Side-chain substitutions in a nanobody against a Bacillaceae aspartyl protease

The target is an aspartyl protease family protein from Bacillaceae. Its site combines hydrophobic strand residues, an acidic helical stretch and several largely polar loops.

Target sequence: MKNLIEEDGVLLTEMAMTNAGNELNLQRVLVNTGVKNTVISSDAALKLGLITDEVDTDNKEVEFIKIGNITIHDFEVGIFSIDELQGYDGILGIDFLKKVGAVINLGSLTLYKANVK

Starting nanobody sequence: QVQLQESGGGLVQAGGSLRLSCAASGTIVSNNINGWYRQAPGKEREFVATIMFLGITNYADSVKGRFTISRDNAKNTVYLQMNSLKPEDTAVYYCAVIDLNGGVYRYWGQGTQVTVSS

Predicted complex (target, then binder):
């Protein structure tokens, strides 16, 4: 279970990522069910070894992502500059949320994986 | 197919104002991140402004306080109001859409020339 922060009408989460032996905790990721595709900043992608050059804007597969009790392997993300993402580290879209069976509890401002049998 | 059509460029004296428009078709501007970029002769394209969900905006430091990005969802159009123009604002201005819903794509308009004379 992960506590969300509400800021200016949007929900933010932290997101831990591992790729090519690199670990990074993205601090300000927008949670948005109205967006299909998940994206991260090019700065984060460079630090994770997903790209070697900020001009590489192809989608990339991240080896491991964790948000509280939510985990996923080999997940594809888009990459945009921090300026394009308005200073946010990423946007967590419906592609991620549906695939992991996420629950967003607005009463408690929490994000977690529903129990799946 | 996504198409972006810029208009409103031209010649203006320093201190003047211009309003650029970007009419979008094949995508809905309110569902995307919309942006303006510019490229001066012999320079790389640089970020100018973006507008995101709920009207959240971001600006390059060089234009902050002088330029305002906005959009009209009913007209599916994005605007850049440029005030207090300087000769260093001279560039081709490009509208862009970052489409997070049809794949992860950045679409570009064809550009409109802005020339600021001293």

All structures and binding effects here are computed predictions, and none is an experimental finding.

At the start, the binder's framework and CDR2 meet target D83, E84, L85 and Q86, while CDR3 lies across target F80 and the loop holding V35, K36 and N37. Substitutions are always in the binder, and I mark target residues as such. Each trial is built on and compared with the template, meaning the best design so far.

With M52T/I56L/N101I/G103D, the predicted association with the target deteriorates sharply. In the template, M52 rests against target L85, Q86 and Y88, I56 contacts target Q86, and N101 and G103 hydrogen-bond to target K36 and N37. The variant cannot be placed reliably. Shortening M52 and removing the amide of N101 may weaken both patches, but the four substitutions cannot be judged separately.

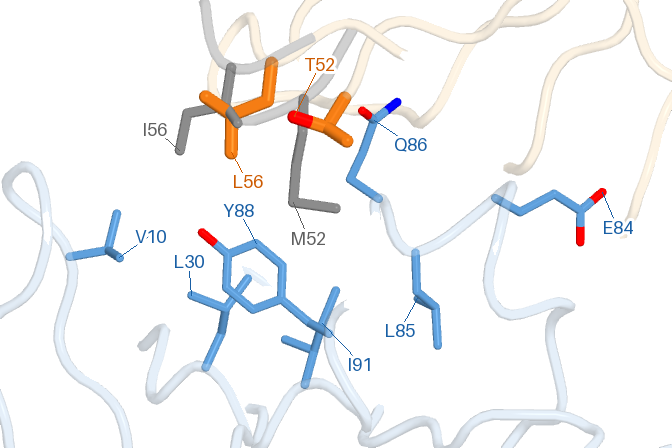
M52T and I56L near target L85, Q86 and Y88, with old side chains gray, new ones orange and target residues blue. Dashes in these pictures mark polar contacts in a single prediction; the description keeps to bonds found in a majority of the models.

The predicted effect of N101F/G103D/V104S/R106Q on binding is detrimental. V104 normally covers target N37, V39, G78 and F80, and R106 forms a salt bridge with target E84. The new binding geometry is uncertain, so I can only infer that a polar serine on this hydrophobic patch, or the lost hydrogen-bonding ability at 101, contributes.

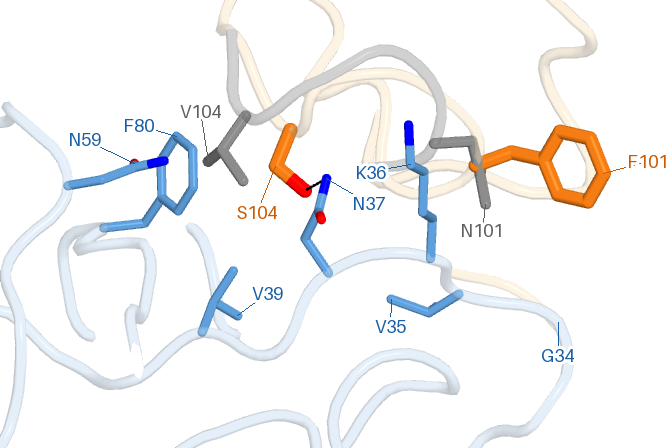
V104S and N101F near target K36, N37, V39 and F80.

The I56L variant is predicted to bind the target better, and becomes the template. This CDR2 position keeps its backbone hydrogen bond to target Q86 but no longer packs against that residue, so the contacts do not explain the gain. The same substitution was part of the first trial, which shows how a losing combination can hide a useful change.

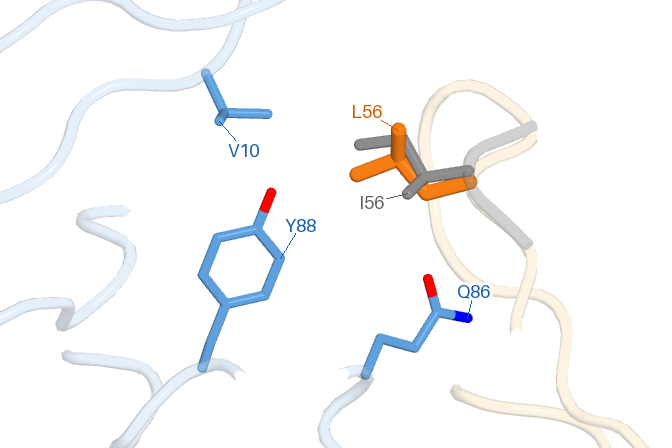
I56L beside target V10, Q86 and Y88.

Should L56S be adopted, the target is expected to be held about equally tightly. Serine keeps the backbone hydrogen bond to target Q86 and adds one from its hydroxyl, while binder T57 loses its backbone bond to the same residue. The gain and loss may cancel. Leucine stays, although a hydrophobic side chain seems optional here.

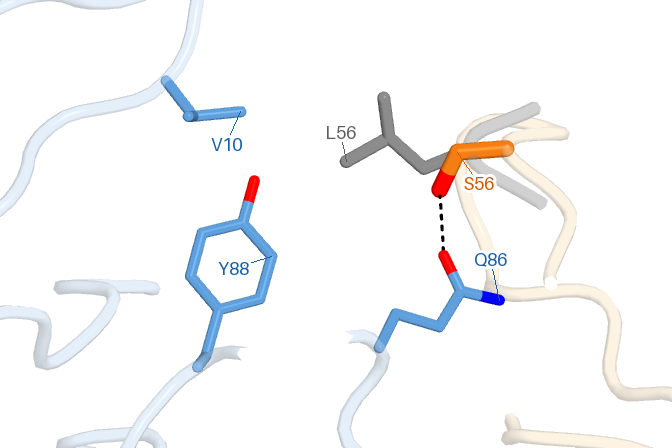
L56S beside target V10, Q86 and Y88.

Introducing F53E/N58Q lowers predicted binding. F53 in CDR2 sits against target L30, V35 and I91, whereas glutamate only grazes target N32 and G34. Glutamine at 58 still meets target Q86 but lacks the hydrogen bond to the target D83 backbone, and M52 loses target L85. Offering a charge to three aliphatic side chains is a plausible cause, though it is not tested alone.

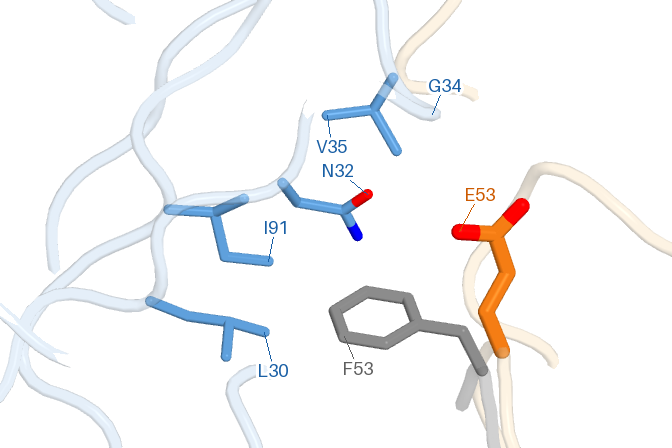
F53E among target L30, N32, G34, V35 and I91.

With N31A, the modelled association weakens. This CDR1 asparagine only brushes target V35, and alanine makes no lasting contact. So little changes at the interface that the loss is unexplained, although the asparagine might help shape its own loop.

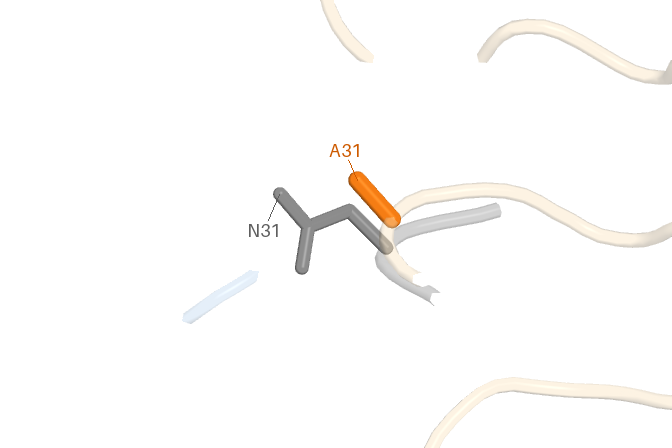
N31A, with no target residue close enough to be drawn.

The computed effect of F53Q/V104Y is unfavorable. Tyrosine spreads beyond the valine's contacts with target N37 and F80 to reach target V39, N59, V77 and G78, and neighboring CDR3 residues gain contacts too. However, glutamine gives up the hydrophobic packing of F53, binder Y37 stops leaning on target E84, and T50 loses a backbone hydrogen bond to target Q86. A wider CDR3 footprint apparently does not make up for losses elsewhere.

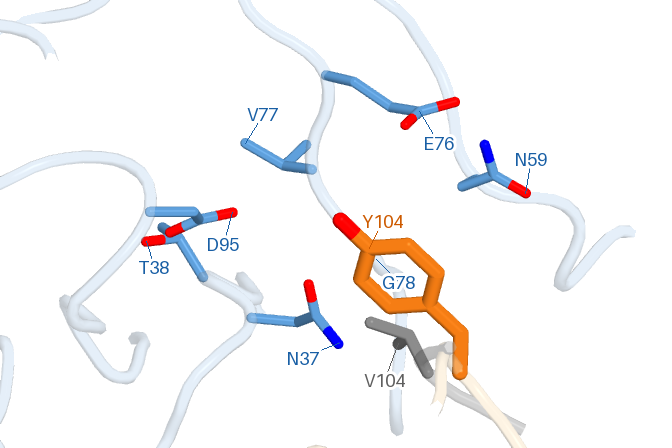
V104Y near target N37, N59, V77 and G78.

The G102Y variant is predicted to bind worse. Glycine and tyrosine both just skim target N37, so the ring finds no real partner, even though G103 gains a backbone hydrogen bond to that residue. The contacts leave the loss unexplained, but a bulky aromatic may sit poorly in this part of CDR3.

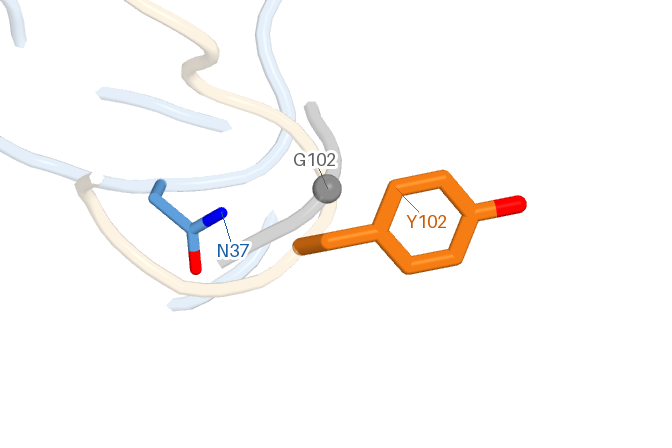
G102Y beside target N37.

Should I33W be adopted, the target is expected to be held far more weakly. I33 in CDR1 lies just within reach of target E84, L85 and I91, which can look like a gap worth filling. No dependable arrangement emerges with tryptophan, and its ring is probably too large for the space.

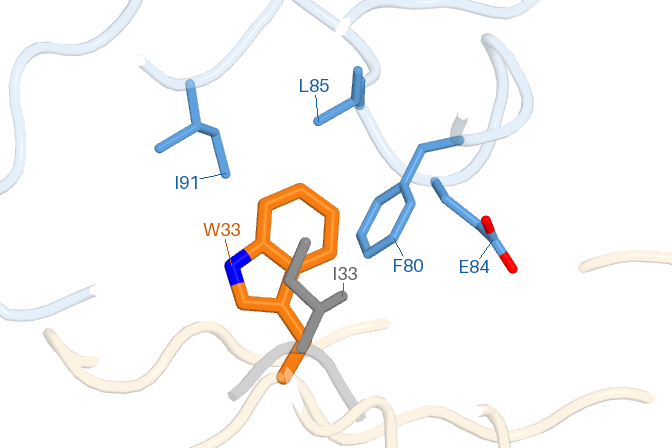
I33W near target F80, E84, L85 and I91.

Introducing N58S/I98F/G103R/R106T raises predicted binding greatly, and all four enter the template. F98 meets target F80 and E84 as isoleucine did, but offers a broader, aromatic surface. Meanwhile L100 gains packing against target F80 and I91, and I33 against target E84. R103 makes only glancing contact with target N37.

There are losses too: the salt bridge from 106 to target E84, the hydrogen bonds from 58 to target D83 and from T57 to target Q86, and the packing of Y37 on target E84. A better hydrophobic fit around target F80 may outweigh them, though no single substitution can take the credit.

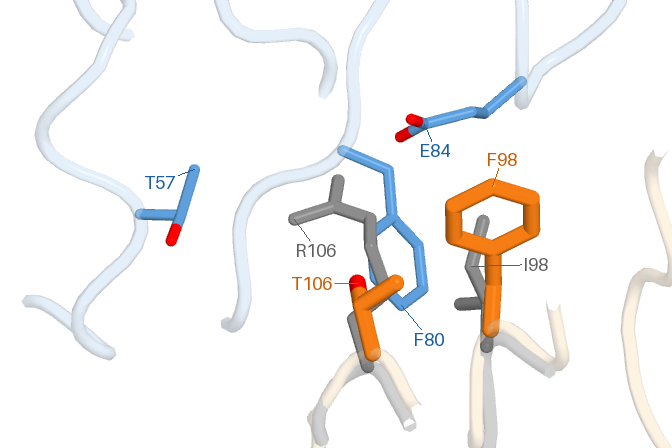
I98F and R106T near target F80 and E84.

With Y105E/T106W, the predicted association falls off steeply. Both original residues lie at the fringe of target F80. Glutamate keeps no steady contact, while tryptophan reaches target I82. At the same time I33 and F98 lose their packing on target E84, and framework F47 loses target D83, suggesting that the new contact comes with a shift away from the helix.

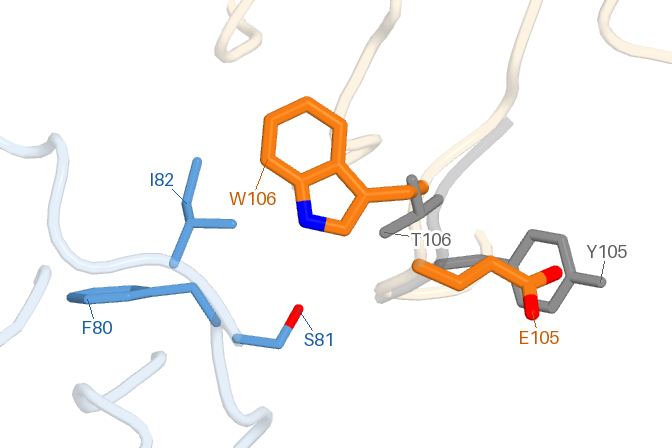
T106W and Y105E near target F80, S81 and I82.

The modelled effect of N34T/M52I/F98R/N101Q is strongly detrimental. R98 stays against target F80 and adds a salt bridge to target E84, Q101 bonds to the backbone of target G34 instead of K36, and binder position 34 remains out of contact. Despite some new packing by I33 and L56, position 52 loses target L85, L100 loses target I91 and V104 loses target V39. A salt bridge may be poor compensation for burying a charge and loosening these hydrophobic contacts.

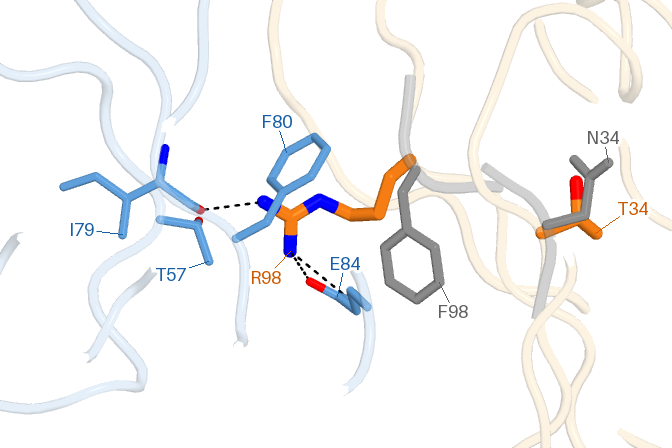
F98R and N34T with target I79, F80 and E84.

The M52F/F98Y variant is predicted to bind much worse. F52 adds target L30 and Y88 to the methionine's contacts, and Y98 retains target F80 and E84. Yet Y37 loses its hydrogen bond to target E84, I33 its packing there, and F47 its contact with target D83. The extra bulk at either position may lever the framework off the helix.

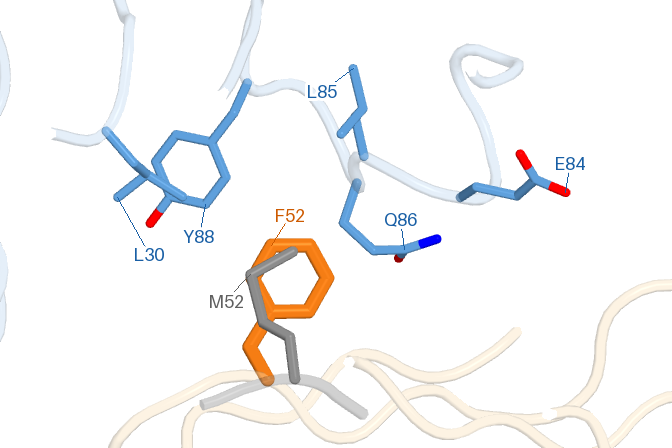
M52F among target L30, L85, Q86 and Y88.

Should F53V/L54F/T57S/F98R be adopted, a far weaker hold on the target is expected. L54 and T57 are peripheral in the template, but F53 covers target L30, N32, V35 and I91, and F98 rests on target F80 and E84. Removing both rings is the likeliest cause, though there is no trustworthy model of the complex to check.

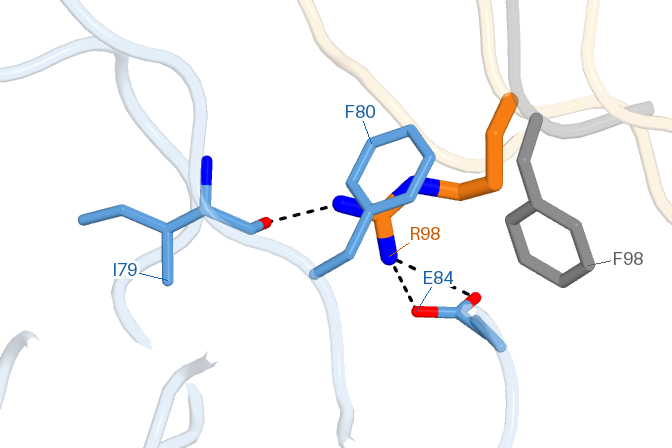
F98R near target I79, F80 and E84.

Introducing T50V/L56Y/V104P/Y105G sharply lowers predicted binding. Valine lacks the hydroxyl with which T50 bonds to target Q86, and Y56 exchanges its backbone bond to that residue for contacts with target D8 and V10. Proline at 104 loses target V39, G78 and F80, while position 105 stays marginal. A polar anchor and a hydrophobic one are thus disturbed together, and either could matter.

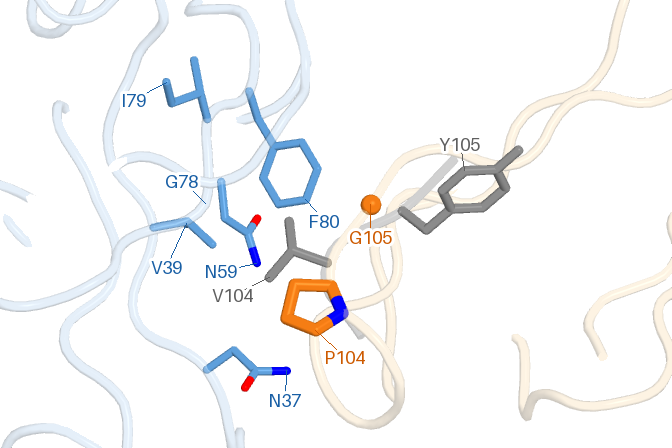
V104P and Y105G near target N37, V39, N59 and F80.

With N101Q/G102D, the predicted association improves, and the pair joins the template. N101 bonds only to the backbone of target K36, whereas the longer glutamine reaches the backbones of target G34 and K36, and its own backbone bonds to target N37. D102 hardly meets target N37, and L100 loses target I91. The richer hydrogen bonding plausibly explains the gain, but aspartate may contribute, and N101Q did not rescue the earlier combination containing it.

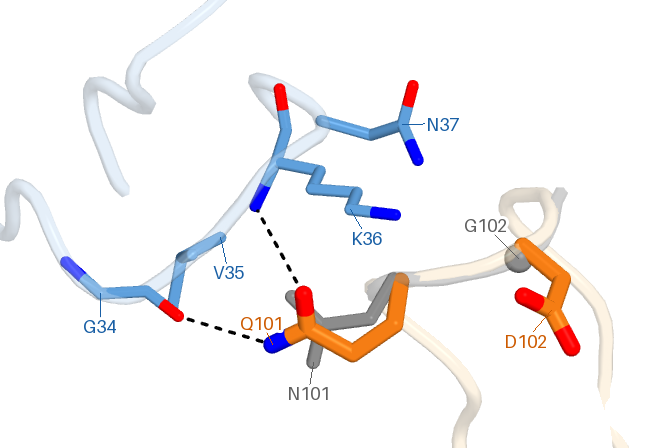
N101Q and G102D beside target G34, V35, K36 and N37.

The predicted effect of I51N/D99F is severely detrimental. I51 has only slight contact with target Q86, and D99 with target F80, and the variant yields no reliable placement. Direct contacts explain little here. Position 51 usually faces into a nanobody's core, so the damage may be to the binder's own loop structure.

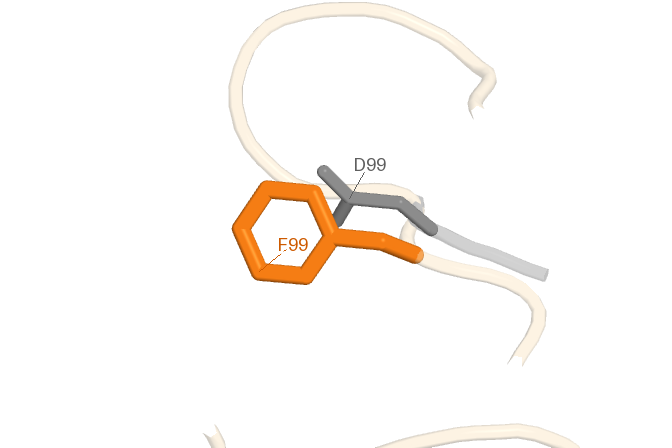
D99F, with no target residue near enough to be shown.

The best design overall carries I56L/N58S/I98F/N101Q/G102D/G103R/R106T. It is predicted to bind far better than the starting nanobody, and its interface is modelled with confidence.

Final sequence: QVQLQESGGGLVQAGGSLRLSCAASGTIVSNNINGWYRQAPGKEREFVATIMFLGLTSYADSVKGRFTISRDNAKNTVYLQMNSLKPEDTAVYYCAVFDLQDRVYTYWGQGTQVTVSS

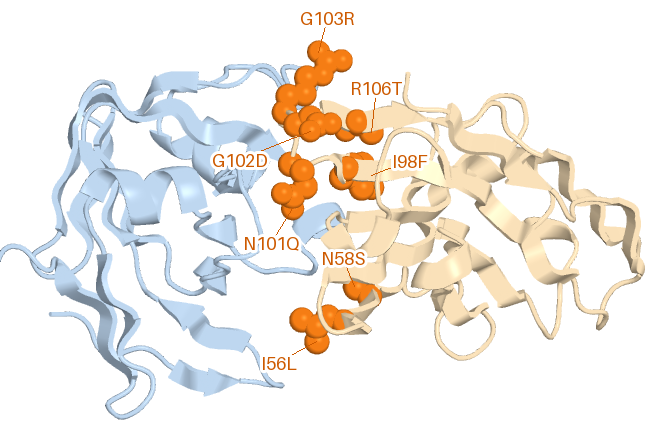
The whole final complex, with the target pale blue, the binder pale orange and side chains that differ from the start as orange spheres.

For this target, the predictions favor a hydrophobic center flanked by hydrogen bonds. Binder F53 supplies a ring for target L30, V35 and I91, while aromatic F98 and aliphatic L100 and V104 surround target F80. On one flank, the L100 backbone and the long amide of Q101 bond to the target loop from G34 to N37. On the other, the hydroxyls of Y37 and T50 bond to target E84 and Q86 respectively, F47 rests on target D83, and flexible M52 fits against target L85. Position 56 bonds through its backbone and accepts leucine or serine.

The predictions disfavor large aromatics at 33 and 102 and alanine at 31. On the weaker evidence of combined substitutions, they also disfavor polar residues at 53, arginine at 98, and replacing M52 or V104. Above all, they argue against gaining a new contact at the cost of the existing hold on the target's acidic helix or its hydrophobic patch.